Scientist: How does a small helical protein grip a surface where aromatic and aliphatic side chains lie among charged ones? It has to cover the greasy parts without stranding a charge or setting like against like. Our target is a Uma2 family endonuclease from a Burkholderiales bacterium, possibly just one domain of it.

Target: MGAEGELERFRWTVTDYHRMVEVGLLDADARVELIDGEIVRMAPIGLLHADCVNRIGVRLARAVGDDAYLSFGNPVRLSQYDEPQPDLMLLAPRSSGYSQHAPGPEDVLLAIEVSDSTLRTDLRIKVPLYARTGVAEVWVIDVENERLLAFDQLEASTYVRQREAKAGTALSPHRLPTLSIAVADIFNWRGG

Starting binder: MSNEEKKEVIYEAVNQLMKSIKNEEDREELLRQAKEVLDLIESGGSKEEIFEAFMRIHRFIRR

The two are predicted to dock like this:
């Protein structure tokens, strides 16, 4: 007995997605992500986006020490249908790193998305993706409005807390309370 | 990687996508776009041409 009247949406698995790369249909360097089984193009990297990622990355690298493993622009498998590429991640520390076993959602202490012209998509698609796959906290860096939107406190696959921070304040990830990021430092190109 | 391996992935992609598409015009368009990818592979199209053509097939996932 089939489920007549209900369309089963096709979804690429991560296995399918990796096979496409292996055979050369997707370039290994292609700027794509797998989101809910759909191969999605990443937005082009503009100068402000790149500078913002670099500013955050340098500060995180100096501040995290051994409390987290910093990952730059690498994909992360969050489910059999989801492999996004966050701009930055802080992963749970491992003494041998992640060379033997790839990180899963439980390893992601913080995912960071820098939104330059992509804010609506990041809020409508990527934040819910991180929530439903169990990522503890997401920061969305809104380049145009020079603010940080932090999403945490997962309940039933939804972030129930959202905070906004602007220049003049600092914010810490929930799982790394001693790591403080001054929001002005993220947007210093305007702080003249 | 061989042209036959690329074509096998495309055949499988089309087969899986056809399961989710009810509209006959969309199914015919999917087949036309799949043929474009296959023709590019056979004719030695560039990696960029093949990638762009392959990404057009993906548009049918969420209709």
């Amino acid at each position: 007995m089939g489920a007549e009247g209900e369309l089963e949406r096709f979804r690429w698995t991560v296995t399918d997605y990796h096979r496409m790369v292996e055979v050369g249909l997707l370039d290994a360097d292609a700027r794509v992500e797998l989101i809910d089984g759909e191969i999605v193009r990443m937005a082009p990297i503009g100068l402000l986006h790149a500078d913002c990622v670099n500013r955050i990355g340098v500060r995180l690298a100096r501040a995290v020490g051994d409390d987290a493993y910093l990952s730059f622009g690498n994909p992360v498998r969050l489910s059999q249908y989801d492999e996004p590429q966050p701009d930055l991640m802080l992963l749970a520390p491992r003494s041998s790193g992640y060379s033997q076993h790839a990180p899963g959602p439980e390893d992601v202490l913080l995912a960071i998305e820098v939104s330059d012209s992509t804010l609506r998509t990041d809020l409508r698609i990527k934040v819910p993706l991180y929530a439903r796959t169990g990522v503890a906290e997401v920061w969305v860096i809104d380049v145009e409005n020079e603010r940080l939107l932090a999403f945490d406190q997962l309940e039933a696959s939804t972030y129930v807390r959202q905070r906004e921070a602007k220049a003049g304040t600092a914010l810490s990830p929930h799982r790394l309370p001693t790591l403080s990021i001054a929001v002005a430092d993220i947007f210093n190109w305007r702080g003249g | 990687m061989s042209n036959e391996e690329k074509k096998e992935v495309i055949y499988e992609a089309v087969n899986q996508l056809m399961k989710s598409i009810k509209n006959e015009e969309d199914r015919e368009e999917l087949l036309r776009q799949a043929k474009e990818v296959l023709d590019l592979i056979e004719s030695g199209g560039s990696k960029e041409e093949i990638f762009e053509a392959f990404m057009r097939i993906h548009r049918f996932i969420r209709r």

Colleague: Every structure and binding effect we discuss is computed, not measured.

Scientist: Start in the binder's first helix, where L17 rests against target F10. What does L17->Y do?

Colleague: The modelled interaction gets much weaker, and the binder has no reliable placement. Tyrosine may be too bulky and rigid for the space leucine fills, though there are no new contacts to check that against.

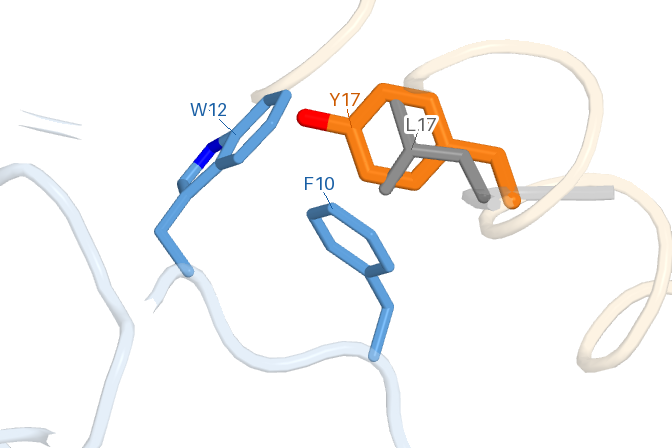
L17->Y beside target F10 and W12, with the old side chain gray, the new one orange and target residues blue. Each close-up shows one of several predicted models, with close polar atoms joined by dashes; the text goes by what most predictions agree on, which may be fewer bonds.

Scientist: Consider K19->T/I50->E/F54->M/M55->I. K19 grazes target L7 and I50 grazes target L25. F54 lies against the target's M20, L25 and L26, and M55 against its I39 and R41.

Colleague: That ranks far worse than the starting design, and how it would dock is uncertain. Losing an aromatic ring and adding a charge beside a hydrophobic patch could both hurt, but their effects can't be separated.

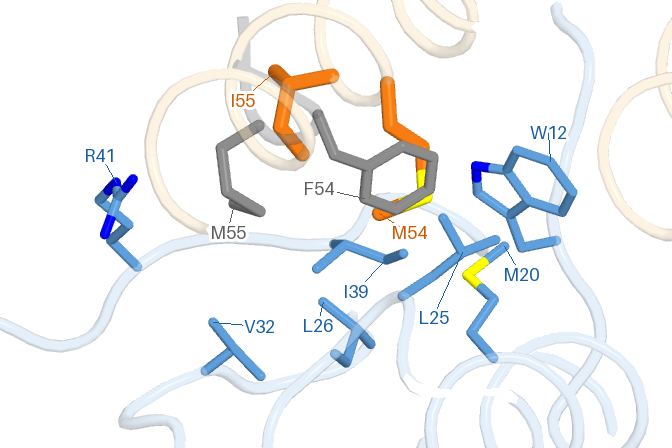
F54->M and M55->I with target M20, L25, L26, I39 and R41.

Scientist: H58, in the binder's third helix, hydrogen-bonds to target W12 and touches both it and I39. What about H58->F?

Colleague: It is predicted to bind more weakly, with no dependable pose. Phenylalanine keeps a flat ring but lacks the nitrogens, so the lost hydrogen bond is a likely cause.

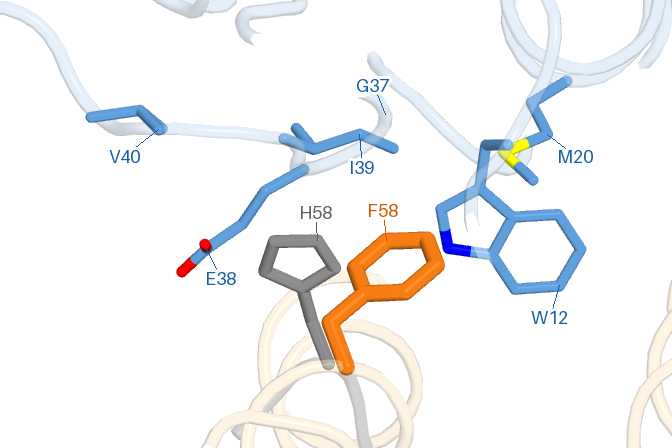
H58->F near target W12, E38 and I39.

Scientist: Binder R62 lies against target E38 and forms a salt bridge with it, while also sitting near target R9. How does R62->F fare?

Colleague: The predicted effect is large and positive, making this the best design so far. The ring nestles among target R9, F10, W12, G37 and E38. Elsewhere, binder L17 reaches target W12, while M55 leaves target R41 and I61 leaves target F10. Filling this niche and removing the repulsion from R9 apparently outweigh the salt bridge.

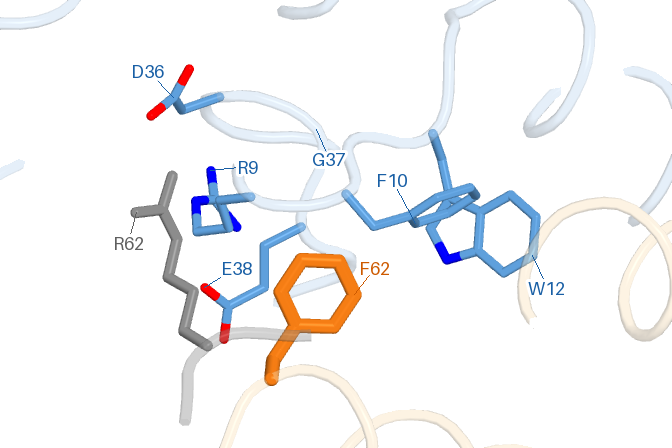
R62->F among target R9, F10, W12, G37 and E38.

Scientist: With F62 in place, H58 touches target E38 and I39 and hydrogen-bonds to W12 and the I39 backbone. And H58->M?

Colleague: The design ranks worse. Methionine touches target W12 and I39, but both hydrogen bonds vanish, and new contacts from binder K22 and M55 don't compensate. Together with the phenylalanine result, this suggests that the position needs polar atoms as well as bulk.

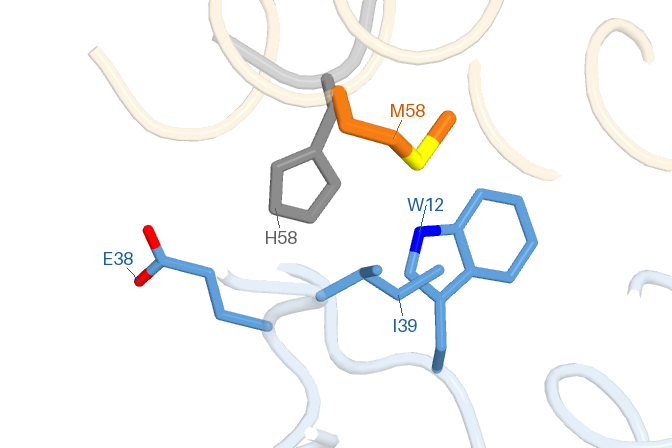
H58->M with target W12, E38 and I39.

Scientist: Take F54->L alone, where the binder's ring covers target M20, L25 and L26.

Colleague: Predicted binding becomes far weaker, and no convincing arrangement of the complex emerges. Leucine is hydrophobic too, so I infer that this patch needs the size and broad face of the ring. That would also fit the earlier design containing methionine here.

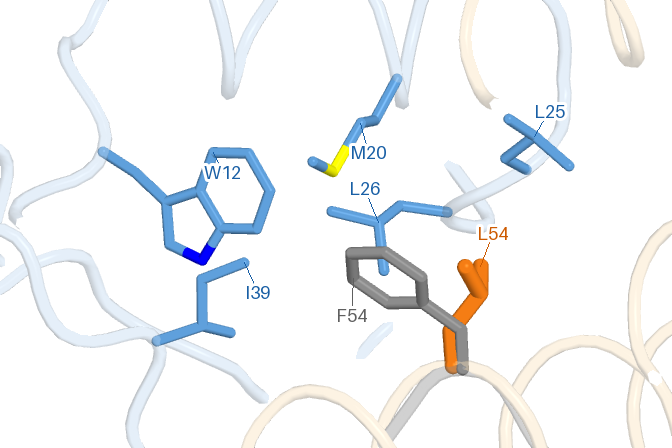
F54->L against target M20, L25 and L26.

Scientist: What happens with V9->T/A13->Q/R59->K/F62->W? V9 touches target R19 and V23, A13 touches target W12, R59 is near the like-charged target R41, and F62 occupies its niche.

Colleague: The modelled interaction weakens sharply, leaving the binder's position in doubt. Glutamine or tryptophan might crowd target W12, and threonine adds polarity to a nonpolar contact. Any of the changes could contribute.

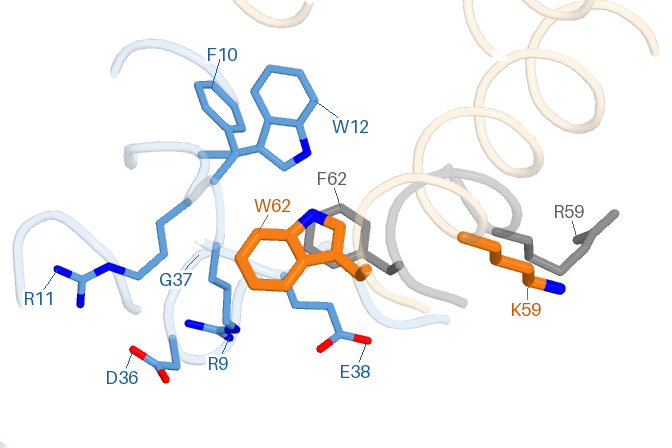
F62->W and R59->K, with target R9, F10, W12, G37 and E38.

Scientist: Then E8->L/I10->V/M55->F/F62->Y. E8 pairs with target R19, I10 touches target L25, M55 touches target I39, and F62 sits between target R9, F10, W12, G37 and E38.

Colleague: The ranking is essentially unchanged, so we keep the best design so far. L8 gives up the salt bridge, V10 still meets target L25, and F55 covers target I39 and R41. Y62 loses target W12 but hydrogen-bonds to the backbone of F10 and G37. Gains and losses may cancel, or each may be small.

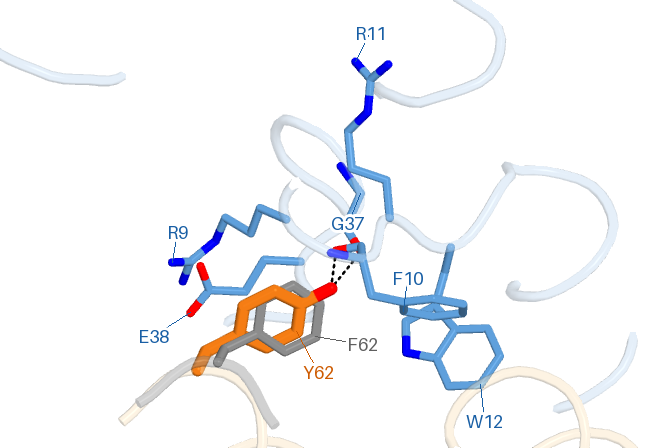
F62->Y with target R9, F10, W12, G37 and E38.

Scientist: Binder E12 also forms a salt bridge with target R19. What follows from E12->R?

Colleague: The predicted effect is negative. The new arginine finds no lasting partner, and binder L17 loses target W12, although I61 regains target F10. Reversing the charge probably turns an attraction to R19 into a repulsion.

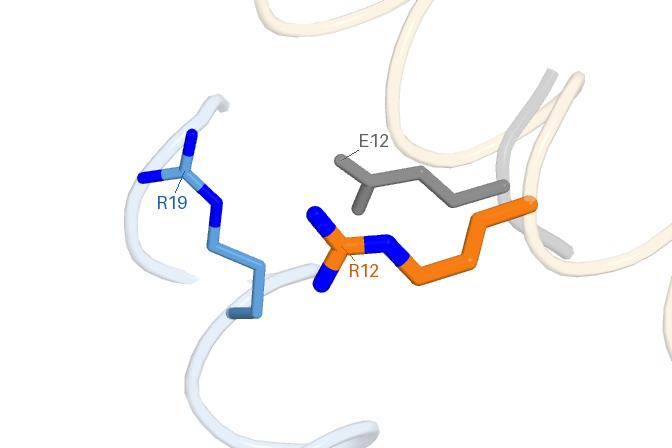
E12->R and target R19.

Scientist: Binder F51 lies against target L26, A30, V32 and R41. How about F51->H?

Colleague: It is predicted to bind more tightly and becomes the best design so far. Histidine keeps target L26 and A30, lets go of V32 and R41, and leans on D27, hydrogen-bonding to its backbone. Binder M1 also picks up target E22, and I50 settles on target L25. A polar ring seems to suit this edge of the hydrophobic patch, where a backbone partner is available.

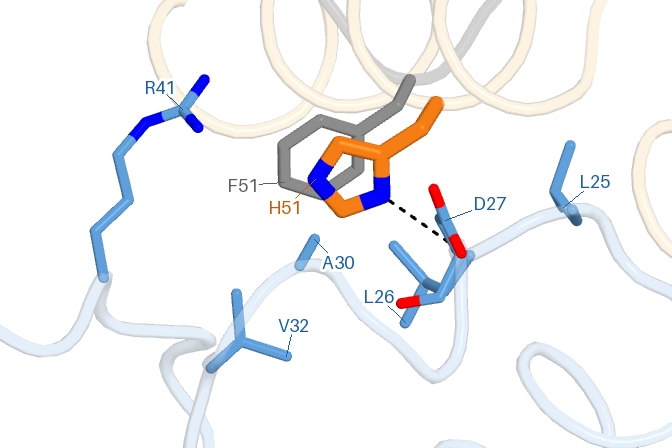
F51->H with target L26, D27, A30, V32 and R41.

Scientist: Now E5->L/A13->G/Q16->M/E48->P. E5 only brushes target V23, A13 touches target W12, Q16 touches target F10, and E48 is close to the like-charged target D27.

Colleague: This ranks worse than the best design so far. L5 meets target V23 and M16 spans target F10 and W12, but G13 hardly reaches W12, and binder M1 loses target E22 and V23. P48 removes the like charge, yet proline and glycine can both destabilize helices. That may outweigh the gains, though no single change is isolated.

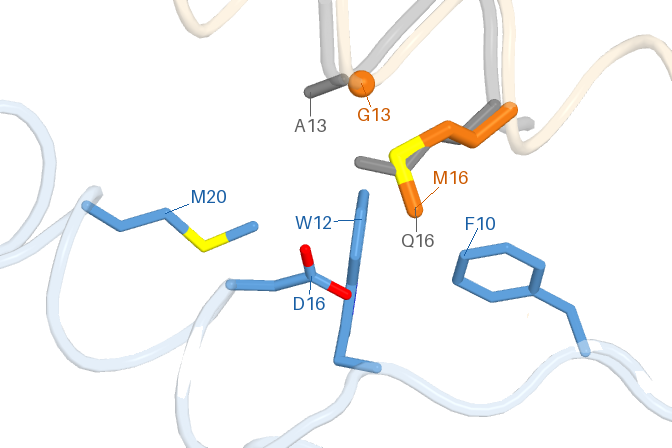
Q16->M and A13->G near target F10, W12, D16 and M20.

Scientist: A34, in the binder's second helix, makes no persistent contact with the target. What does A34->G do?

Colleague: The predicted effect is neutral, and alanine stays. Glycine makes no contact either, and any cost to the helix doesn't show in the ranking.

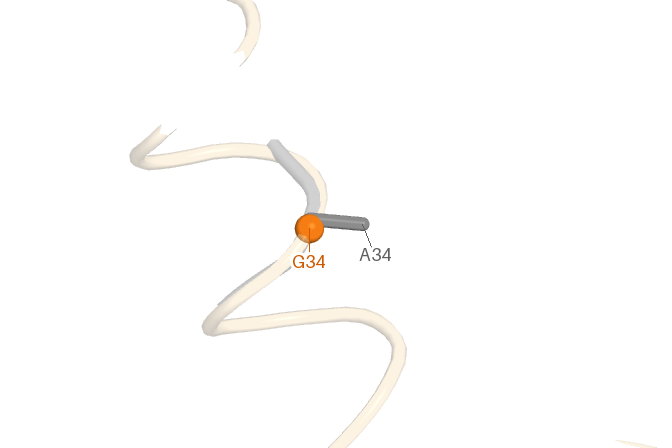
A34->G, with no target residue close enough to be drawn.

Scientist: And K6->M, where the binder's lysine lies along target V23 and G24?

Colleague: The modelled interaction holds about steady, so the change isn't kept. Methionine touches the same residues, and binder E5 moves against target V23. Presumably lysine's hydrocarbon stem already does what methionine can do here.

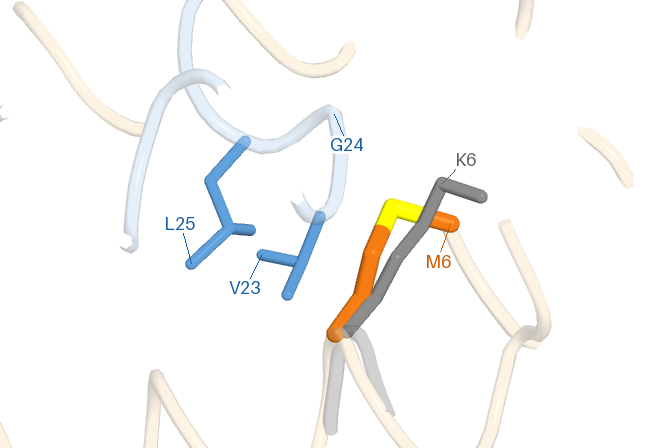
K6->M beside target V23, G24 and L25.

Scientist: What about E5->N/Q16->R/L17->I/I61->G? E5 skims target V23, Q16 touches target F10, L17 touches target F10 and W12, and I61 has no stable contact.

Colleague: The modelled interaction gets stronger, and all these changes enter the best design so far. R16 lies across target F10 and W12 and forms a salt bridge with target D16. I17 keeps leucine's partners, N5 rests on target V23, and G61 just grazes target F10. Binder K6, M55 and H58 gain contacts, while M1 and V9 lose some. Arginine is a plausible contributor, since it can both cover rings and pair with an acid, but the credit belongs to the group.

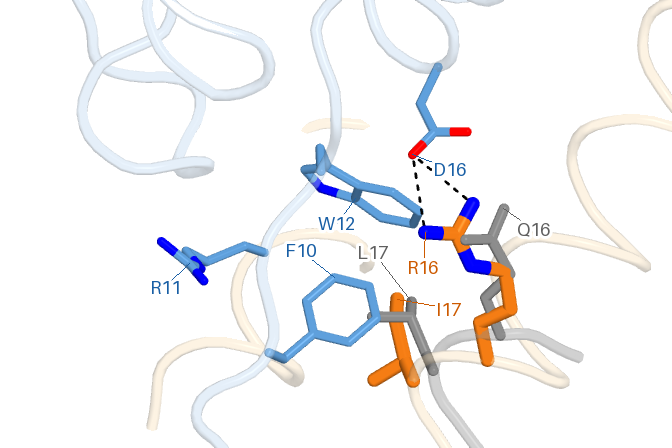
Q16->R and L17->I with target F10, R11, W12 and D16.

Scientist: Binder F62 now touches target R9, F10, R11, W12, G37 and E38. What does F62->R do in this setting?

Colleague: It is predicted to bind far more weakly. Arginine restores the salt bridge to target E38 and hydrogen-bonds to the backbone of target F10 and D36, but it gives up most of the ring's packing and again sits near target R9. This mirrors the opposite change and suggests that those polar bonds can't replace an uncharged ring here.

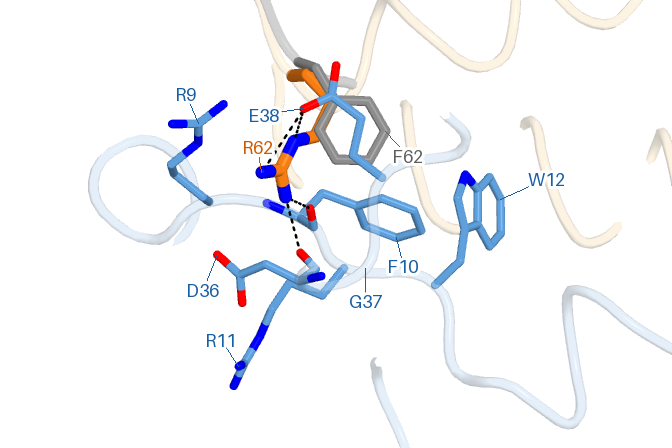
F62->R among target R9, F10, W12, D36 and E38.

Scientist: At the binder's N-terminus, M1 only just reaches target E22 and V23. How does M1->P compare?

Colleague: It ranks about level, and methionine is retained. Proline has no regular contact with the target, and binder F62 loses its touch on target R9. The terminus probably contributes little.

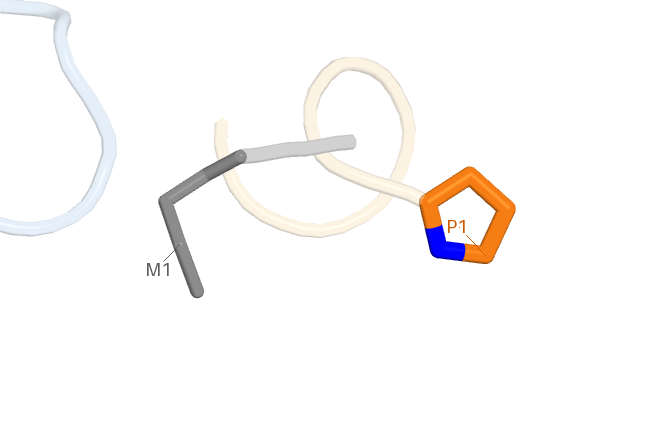
M1->P, with the old binder laid onto the new pose and no target residue close enough to be drawn.

Scientist: Which design comes out best overall?

Colleague: The one carrying E5->N/Q16->R/L17->I/F51->H/I61->G/R62->F. It ranks far better than the start, and its interface is predicted with confidence.

Final binder: MSNENKKEVIYEAVNRIMKSIKNEEDREELLRQAKEVLDLIESGGSKEEIHEAFMRIHRFGFR

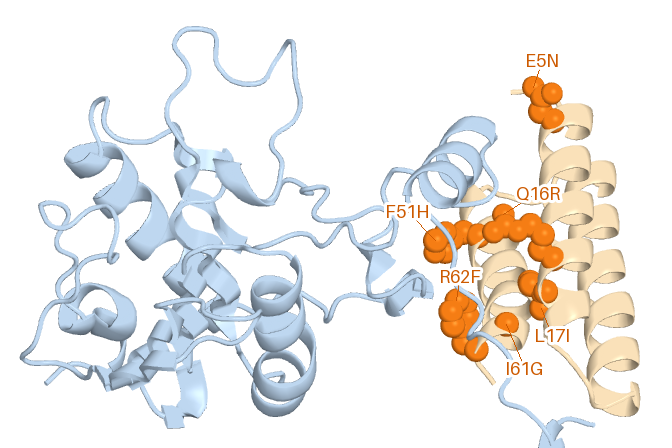
The whole final complex, with the target pale blue, the binder pale orange and side chains that differ from the start as orange spheres.

Scientist: So what does this target want from a binder?

Colleague: The predictions favor rings along the third helix, each matched to its surroundings. Phenylalanine suits position 54, over target M20, L25 and L26, and position 62, beside target F10 and W12, where tyrosine was tolerated among other changes. Histidine suits positions 51 and 58, where it can pack while hydrogen-bonding to the target: the D27 backbone for the first, W12 and the I39 backbone for the second.

On the first helix, the favored design has small A13 against target W12, aliphatic I17 against target F10 and W12, and R16 reaching target D16, though none of these was established on its own. Acidic side chains face target R19, with binder E8 making the salt bridge in the final model. Positions 1, 6 and 34 tolerated the changes tried.

The predictions argue against tyrosine at 17, leucine at 54, a purely nonpolar side chain at 58, and arginine at 12 or 62, where it would approach the target's own positive charges.